# Side-chain requirements of a nanobody against a DUF7665 protein

The starting design was a 123-residue nanobody seated against a largely helical surface of a DUF7665 domain-containing protein from Betaproteobacteria. All structures and outcomes described here were computed rather than measured.

Target sequence: MMRDKEALDTHLCSGRFLAGAAKCRWRLVQVQWPLVYIEVGARDGRRFTLRFECTGYPEAAPSATLWDSGSQQQLPAALWPRGGRVSQVFNPGWKGGAALYLPCDRESIPGHSNWLTEHPWLIWNPSRGLLQYIEAVCEVLQSHELAYEVA

Starting nanobody: EVQLVESGGGLVQPGGSLRLSCAASGFTFSKHYMSWVRQAPGKGLEWVATINPDGSETDYVDSVQGRFTISRDNAKKSLYLQMNSLRAEDTAVYYCARPTPSGVINIESYFKRGQGTLVTVSS

Predicted starting complex, target first:
């Protein structure tokens, strides 16, 4: 029944979302429906803003890119986080950087039916909603594989 | 009009207990997530705990996990916070709150809250 922005609002009222925000794991920056902006922290102290495109939410998975709030455009490829699995997920060459390479991303499921068996817990679940995607991103950025930014 | 009225605050020694209550009116209480938030002297609002509409799921900020218990009684439109093993750091005004995350950019706008009840933990 609940759809669209109303469903997002309900998901953001959850205690799990609020607990993560209290721990500074993530922060709701802005909602300009169907765009949702969430800041997440990385292991090395950098913060990254995700822009989620949420058309069809929650039945359709959102698609996310890294966002530069200062210039109001996709984060330049040179500034994307790197390192092992981090580079695989955050790949500026994948869909021109318009999607992350994750089973919970709307643009990344087509052509990856093997993910249904290999990564079932990461396949988009409308009941878990946006928090599922946010947690997956946080897990990747908190990985010890993250290449630290050089000054 | 949405109204949230907190009670049960007071002065308590470290290690003591208090039970806070909140009476809700002006909305369908049983359909909403409910939270407790607090504000220590000179600090901003801090989220403390949240309970889902039917009471089956609860979450807490790390600093109170295992010491505080949020509960609700939907028939009485009431929210509760049982606070045990209180510490000086728990001193704050505690607010009964309803999360309203639509388009807001700070924690004070995130919650519809009452006037609060003061909890002072001191020797």
């Amino acid at each position: 029944m609940m759809r669209d922005k109303e469903a997002l609002d309900t998901h953001l009222c959850s205690g799990r979302f609020l607990a993560g925000a209290a721990k500074c794991r993530w922060r709701l920056v802005q909602v300009q429906w169907p765009l949702v902006y969430i800041e997440v922290g990385a292991r090395d102290g950098r913060r990254f803003t995700l822009r989620f495109e949420c058309t069809g939410y929650p039945e359709a998975a959102p698609s996310a890119t890294l966002w530069d709030s200062g210039s109001q455009q996709q984060l330049p490829a040179a500034l994307w986080p790197r390192g092992g699995r981090v580079s695989q997920v955050f790949n500026p060459g994948w869909k021109g950087g318009a999607a992350l390479y994750l089973p919970c991303d709307r643009e990344s499921i087509p052509g990856h039916s093997n993910w249904l068996t290999e990564h079932p817990w990461l396949i988009w679940n409308p009941s878990r909603g946006l928090l599922q995607y946010i947690e997956a991103v946080c897990e990747v950025l908190q990985s010890h594989e993250l290449a630290y930014e050089v000054a | 009009e949405v109204q949230l009225v907190e009670s049960g605050g007071g002065l308590v020694q470290p290690g003591g207990s208090l039970r806070l209550s909140c009476a809700a009116s002006g909305f369908t209480f049983s359909k909403h997530y409910m939270s407790w938030v607090r504000q220590a002297p000179g600090k901003g609002l801090e989220w403390v705990a949240t309970i889902n509409p039917d009471g089956s799921e609860t979450d807490y900020v790390d600093s109170v996990q295992g010491r505080f218990t949020i509960s609700r009684d939907n028939a009485k439109k009431s929210l509760y916070l049982q606070m045990n093993s209180l510490r000086a750091e728990d001193t704050a005004v505690y607010y009964c709150a309803r999360p309203t995350p639509s388009g807001v950019i700070n924690i004070e706008s995130y919650f519809k809250r009452g006037q609060g009840t003061l909890v002072t933990v001191s020797s």

Residues are numbered sequentially along each chain, without an antibody numbering scheme. On the nanobody, framework Trp47 lay against target Leu18, Ala19 and Ala22, and Asp62 formed a salt bridge with target Lys23. Tyr33 in CDR1 covered target Cys13 and Ser14, while Thr50 and Asp59 in CDR2 met target Gly15. CDR3 placed Pro99 and Pro101 on target Cys13, and Tyr110 and Phe111 on target Leu18. Each variant was made from, and compared with, the best design so far, termed the parent.

## 1. Gly103Ile

The predicted affinity of the Gly103Ile variant was far lower than that of the parent. Gly103 in CDR3 had only grazed target Val31, and with isoleucine the nanobody could not be placed reliably. A bulky, β-branched residue may have crowded this site or restricted the loop's backbone.

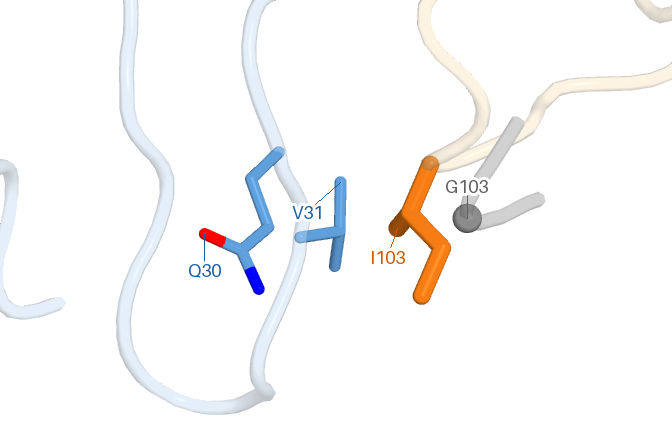
Gly103Ile laid onto the parent's pose, with the old residue in gray, the new side chain in orange and target Gln30 and Val31 in blue. Throughout, dashed lines are the polar contacts of just the one model drawn; some don't hold up in repeat predictions, and the text doesn't count them.

## 2. Gly103Ser

Modelled binding held with Gly103Ser. Serine brushed target Val31 much as glycine had, although binder Asp59 lost its hydrogen bond to the backbone of target Arg16. A small side chain appeared tolerable in this parent but offered no advantage, and glycine was retained.

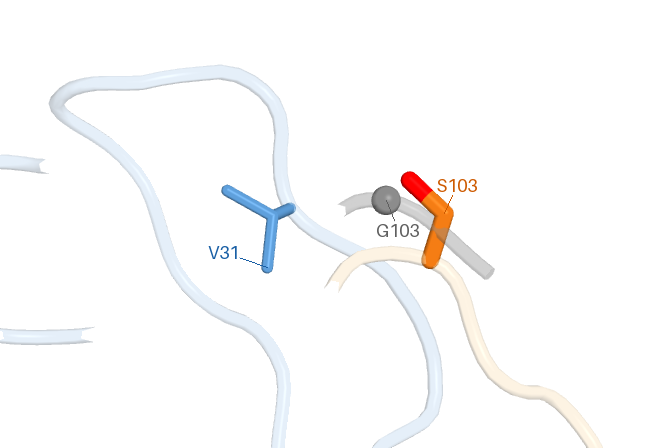
Gly103Ser beside target Val31.

## 3. Asp59Asn

The computed binding outlook for Asp59Asn was strongly positive. Aspartate had rested on target Gly15 and hydrogen-bonded to the backbone of Arg16, whereas asparagine lay against both residues without that bond. A neutral amide may be easier to bury than a carboxylate, even near an arginine, though the contacts alone did not explain so large a gain. This variant became the parent.

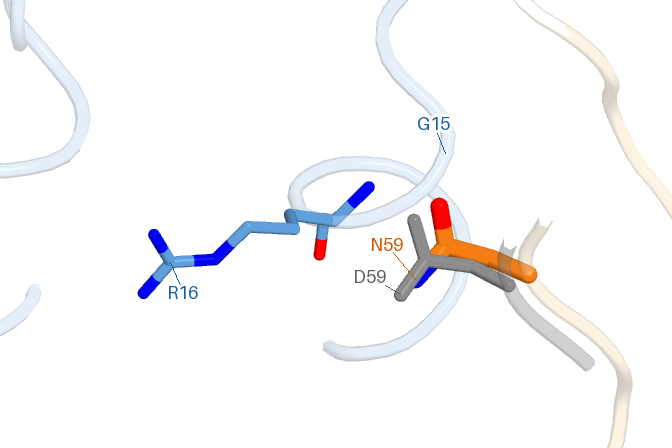
Asp59Asn with target Gly15 and Arg16.

## 4. Pro101Gln

On evaluation, Pro101Gln was predicted to bind far more weakly than the parent. Proline had fitted against target Asp9, Leu12 and Cys13, and the variant gave no dependable model of the complex. A long, flexible, polar side chain was probably a poor substitute for a compact ring on this partly nonpolar patch.

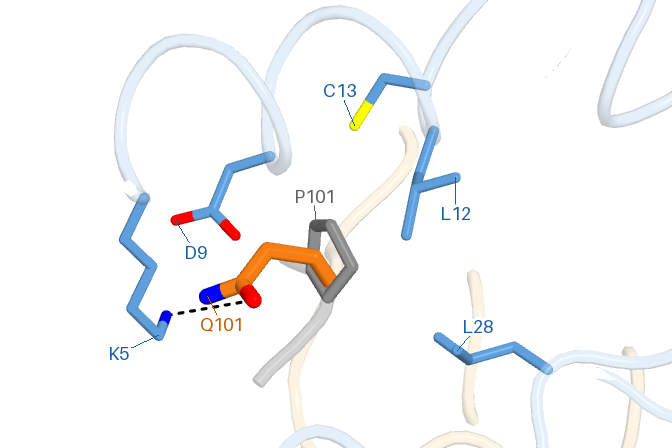
Pro101Gln among target Lys5, Asp9, Leu12, Cys13 and Leu28.

## 5. Tyr33Asn/Ser102Lys

The Tyr33Asn/Ser102Lys variant had a higher computed affinity than the parent. Tyr33 had spread over target Thr10, Cys13 and Ser14; the smaller asparagine kept the Cys13 contact and hydrogen-bonded to the backbone of Thr10. Binder position 102 exchanged a marginal contact with target Lys5 for one with Val31. Elsewhere, binder Glu57 gained a salt bridge with target Arg16. Neither mutation was tested alone, so the gain could not be assigned to either, and both were carried forward.

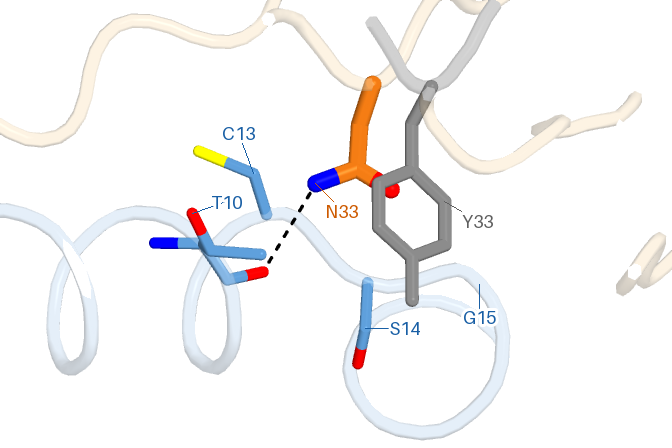
Tyr33Asn with target Thr10, Cys13, Ser14 and Gly15.

## 6. Asn33Trp

Predicted binding worsened sharply with Asn33Trp. Asparagine had reached the backbone of target Thr10 while touching Cys13, but tryptophan left the nanobody without a credible placement. The large indole presumably could not reproduce that close polar contact.

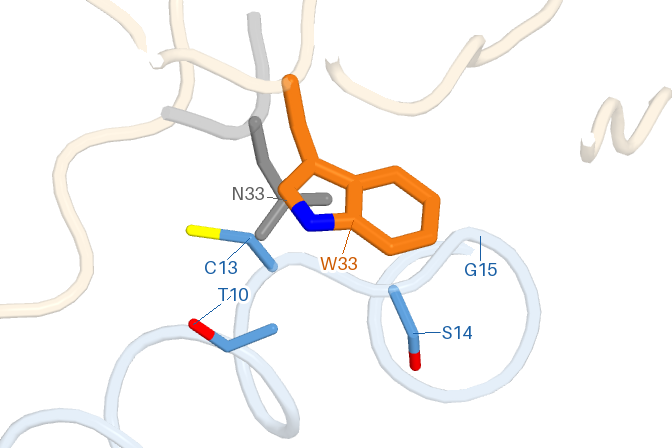
Asn33Trp near target Thr10, Cys13, Ser14 and Gly15.

## 7. Glu57Met

For Glu57Met, the modelled binding outlook was negative. Glutamate in CDR2 had lain against target Arg16 and formed a salt bridge with it. Methionine made no persistent contact with the target, and binder Asn59 also ceased to rest on that arginine. An uncharged side chain apparently could not hold the arginine against CDR2, and Glu57 stayed.

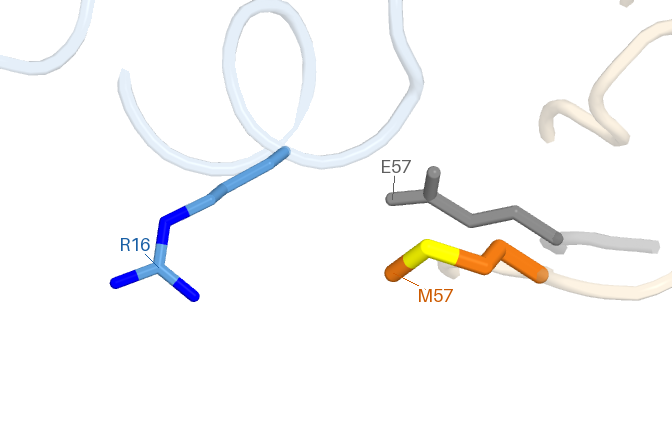
Glu57Met beside target Arg16.

## 8. Asn33Ser

Asn33Ser was evaluated and was expected to bind more weakly than the parent. Serine still touched target Cys13 but lacked the bond to the Thr10 backbone, perhaps because it was too short. CDR3 also changed: the backbone hydrogen bonds from binder Gly103 to target Val31 and from binder Ile105 to target Val29 disappeared, as did the packing of the latter pair. The mutation thus seemed to loosen the loop's pairing with a target strand as well.

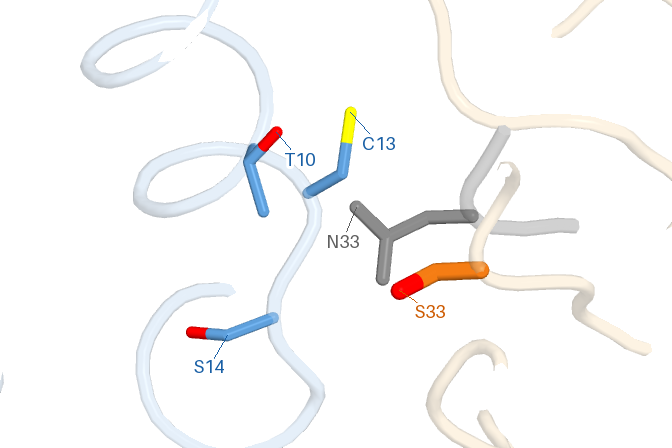
Asn33Ser with target Thr10, Cys13 and Ser14.

## 9. Pro101His

The predicted affinity of Pro101His was about the same as the parent's. Histidine kept proline's contacts with target Asp9 and Leu12, gave up Cys13, reached Leu28 and Val31, and hydrogen-bonded to Asp9. Binder Pro99 also gained contact with target Leu18. However, both backbone bonds to the target strand were lost, and binder Val104 left target Gln30. Gains and losses plausibly cancelled, and the parent was unchanged.

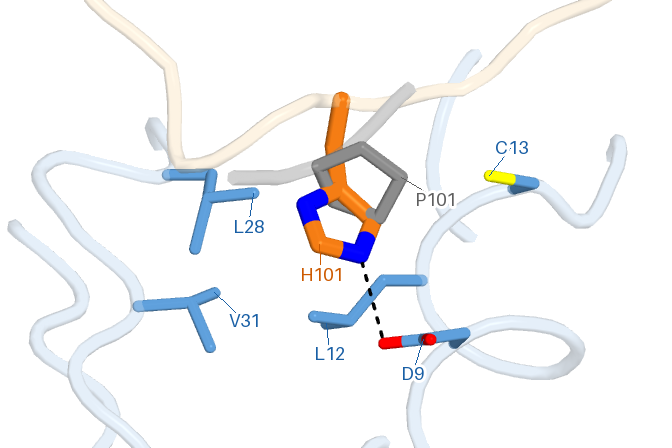
Pro101His among target Asp9, Leu12, Cys13, Leu28 and Val31.

## 10. Asn33Thr

With Asn33Thr, computed binding deteriorated greatly. Asparagine's contacts with target Thr10 and Cys13 gave way to a complex too uncertain to interpret. Together with the serine result, this suggested that being small and polar was insufficient here, and that the reach and geometry of the amide mattered.

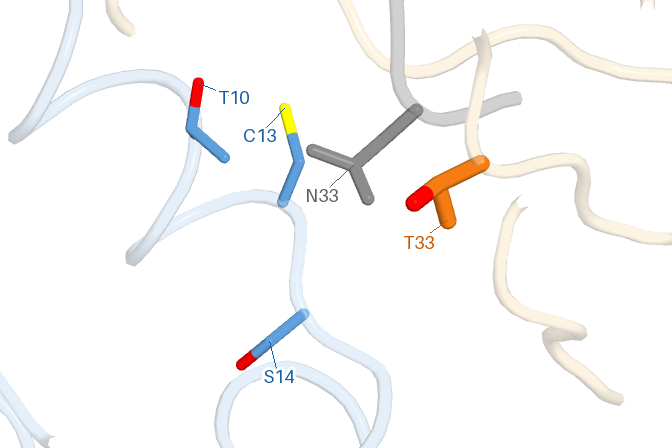
Asn33Thr near target Thr10, Cys13 and Ser14.

## 11. Pro101Phe

The predicted outlook for binding with Pro101Phe was unfavorable. Phenylalanine preserved the contacts with target Asp9, Leu12 and Cys13 and added Leu28. Yet binder Gly103 lost its bond to target Val31, and binder Val104 and Asn59 came away from target Gln30 and Arg16, respectively. Like histidine, the aromatic ring may have displaced the loop, but without a compensating hydrogen bond.

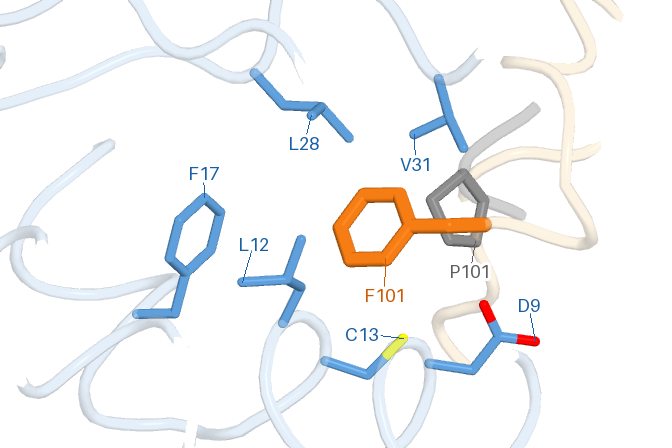
Pro101Phe among target Asp9, Leu12, Cys13, Phe17, Leu28 and Val31.

## 12. Gly103Ala

When modelled, Gly103Ala bound more weakly than the parent. Alanine touched target Gln30 in place of glycine's backbone bond to Val31. Binder Val104 lost its contact with target Gln30, and binder Ile105 lost both its contact with target Leu28 and its bond to Val29. Glycine probably allowed the conformation needed for strand pairing. Serine had been tolerated earlier, but in a parent whose Gly103 did not yet make this bond.

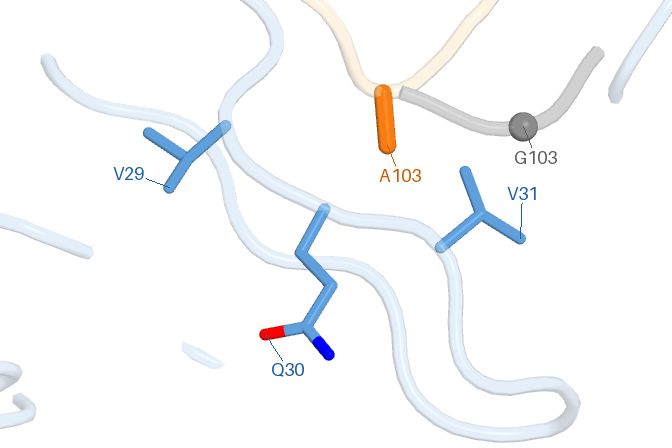
Gly103Ala with target Val29, Gln30 and Val31, the parent laid onto the variant's pose.

## 13. Thr50Gln

The expected affinity of Thr50Gln was far below that of the parent. Threonine had sat against target Gly15 and Leu18, and no trustworthy binding mode emerged with glutamine. Because glycine lets a partner approach a helix closely, there may have been little room for a longer side chain.

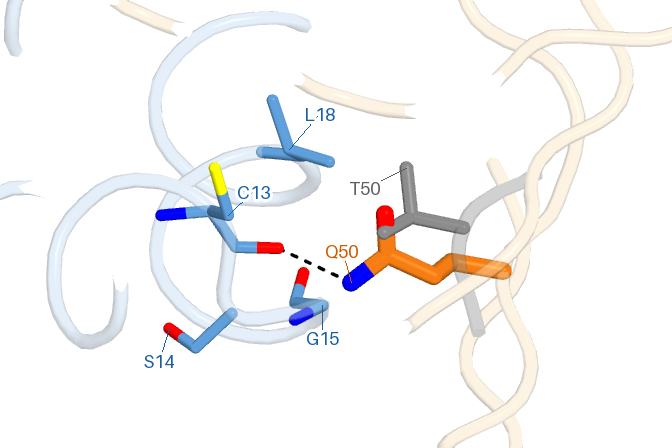
Thr50Gln with target Cys13, Ser14, Gly15 and Leu18.

## 14. Pro101Val

Predicted binding improved with Pro101Val. Valine kept the contact with target Asp9 and exchanged Leu12 and Cys13 for Leu28 on the strand, while binder Glu57 lost its salt bridge to target Arg16. These changes did not by themselves explain the gain. One inference was that a compact aliphatic group could reach target Leu28 while sparing the strand pairing that histidine and phenylalanine had disturbed. This variant became the parent.

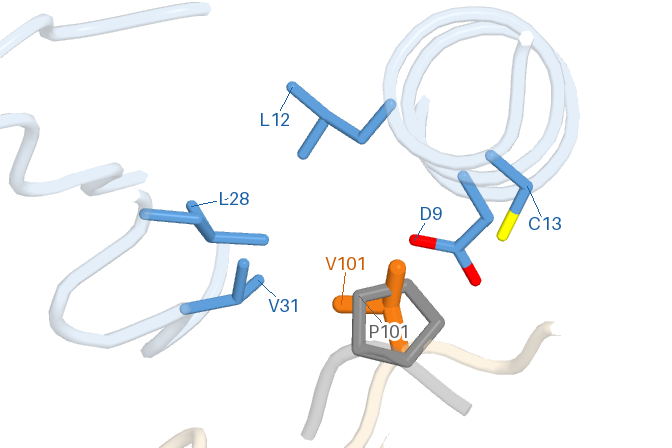
Pro101Val among target Asp9, Leu12, Cys13, Leu28 and Val31.

## 15. Tyr110Phe

The computed binding outlook for Tyr110Phe was neutral. Removing the hydroxyl eliminated a hydrogen bond to the backbone of target Leu12, and the ring, still on target Leu18, traded Leu28 for Cys13. Binder Val101 also lost target Leu28, while binder Glu57 regained its salt bridge. The hydroxyl therefore seemed dispensable, although the parent kept tyrosine.

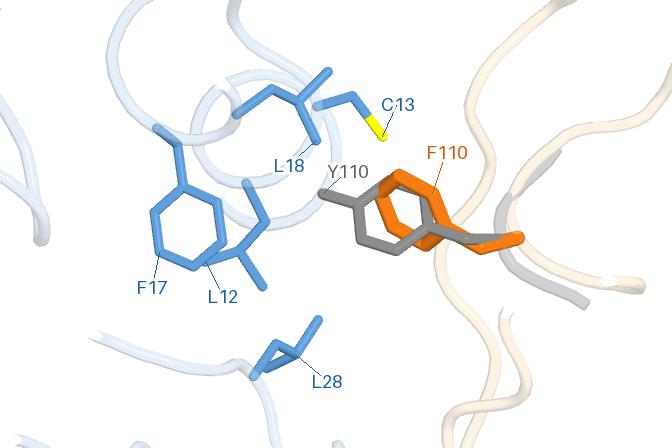
Tyr110Phe with target Leu12, Cys13, Phe17, Leu18 and Leu28.

## 16. Asn33Ser/Asn59Asp

On evaluation, Asn33Ser/Asn59Asp was predicted to bind much more weakly than the parent. Ser33 lost the bond to target Thr10 and only skimmed Cys13 and Ser14. Asp59 still touched target Gly15 and bonded to the Arg16 backbone, but no longer lay against that arginine. Binder Ile105 also lost its bond to target Val29. Each substituted residue had fared worse than asparagine in earlier single comparisons, so both probably contributed, and neither was kept.

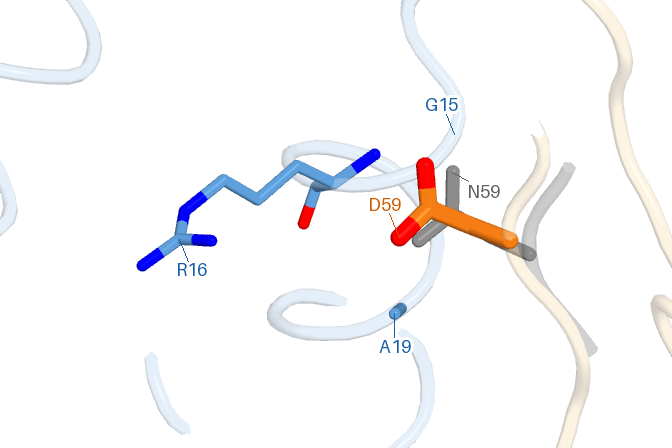
Asn59Asp with target Gly15, Arg16 and Ala19.

## The resulting design and the target's preferences

The best design was Tyr33Asn/Asp59Asn/Pro101Val/Ser102Lys, which had a confidently modelled interface and far better predicted binding than the start.

Its sequence was: EVQLVESGGGLVQPGGSLRLSCAASGFTFSKHNMSWVRQAPGKGLEWVATINPDGSETNYVDSVQGRFTISRDNAKKSLYLQMNSLRAEDTAVYYCARPTVKGVINIESYFKRGQGTLVTVSS

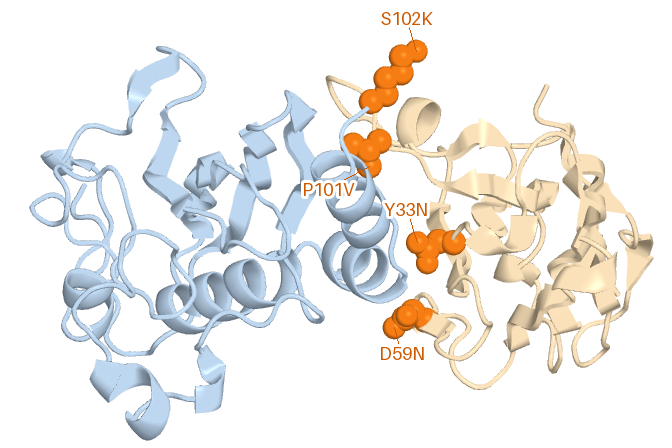
The whole final complex, with the target in pale blue, the nanobody in pale orange and the side chains that differ from the start as orange spheres.

The predictions favored a binder that engaged both the target's helical surface and its neighboring strand. On the helical side, binder Trp47, Thr50, Tyr110 and Phe111 surrounded target Leu18, and phenylalanine served about as well as tyrosine at position 110. Asparagine was preferred at binder positions 33 and 59, where it bonded to the backbones of target Thr10 and Arg16, respectively, and glutamate was preferred to methionine at position 57. On the strand side, the models favored a compact valine at binder position 101 and glycine at 103, with the backbones of Gly103 and Ile105 paired to target Val31 and Val29. The contribution of binder Lys102 remained unresolved.

The predictions disfavored serine, threonine or tryptophan at binder position 33, the longer glutamine at 50, aspartate at 59, glutamine or phenylalanine at 101, and alanine or isoleucine at 103. Additional side-chain contacts brought no predicted benefit when they came at the expense of backbone pairing with the target strand.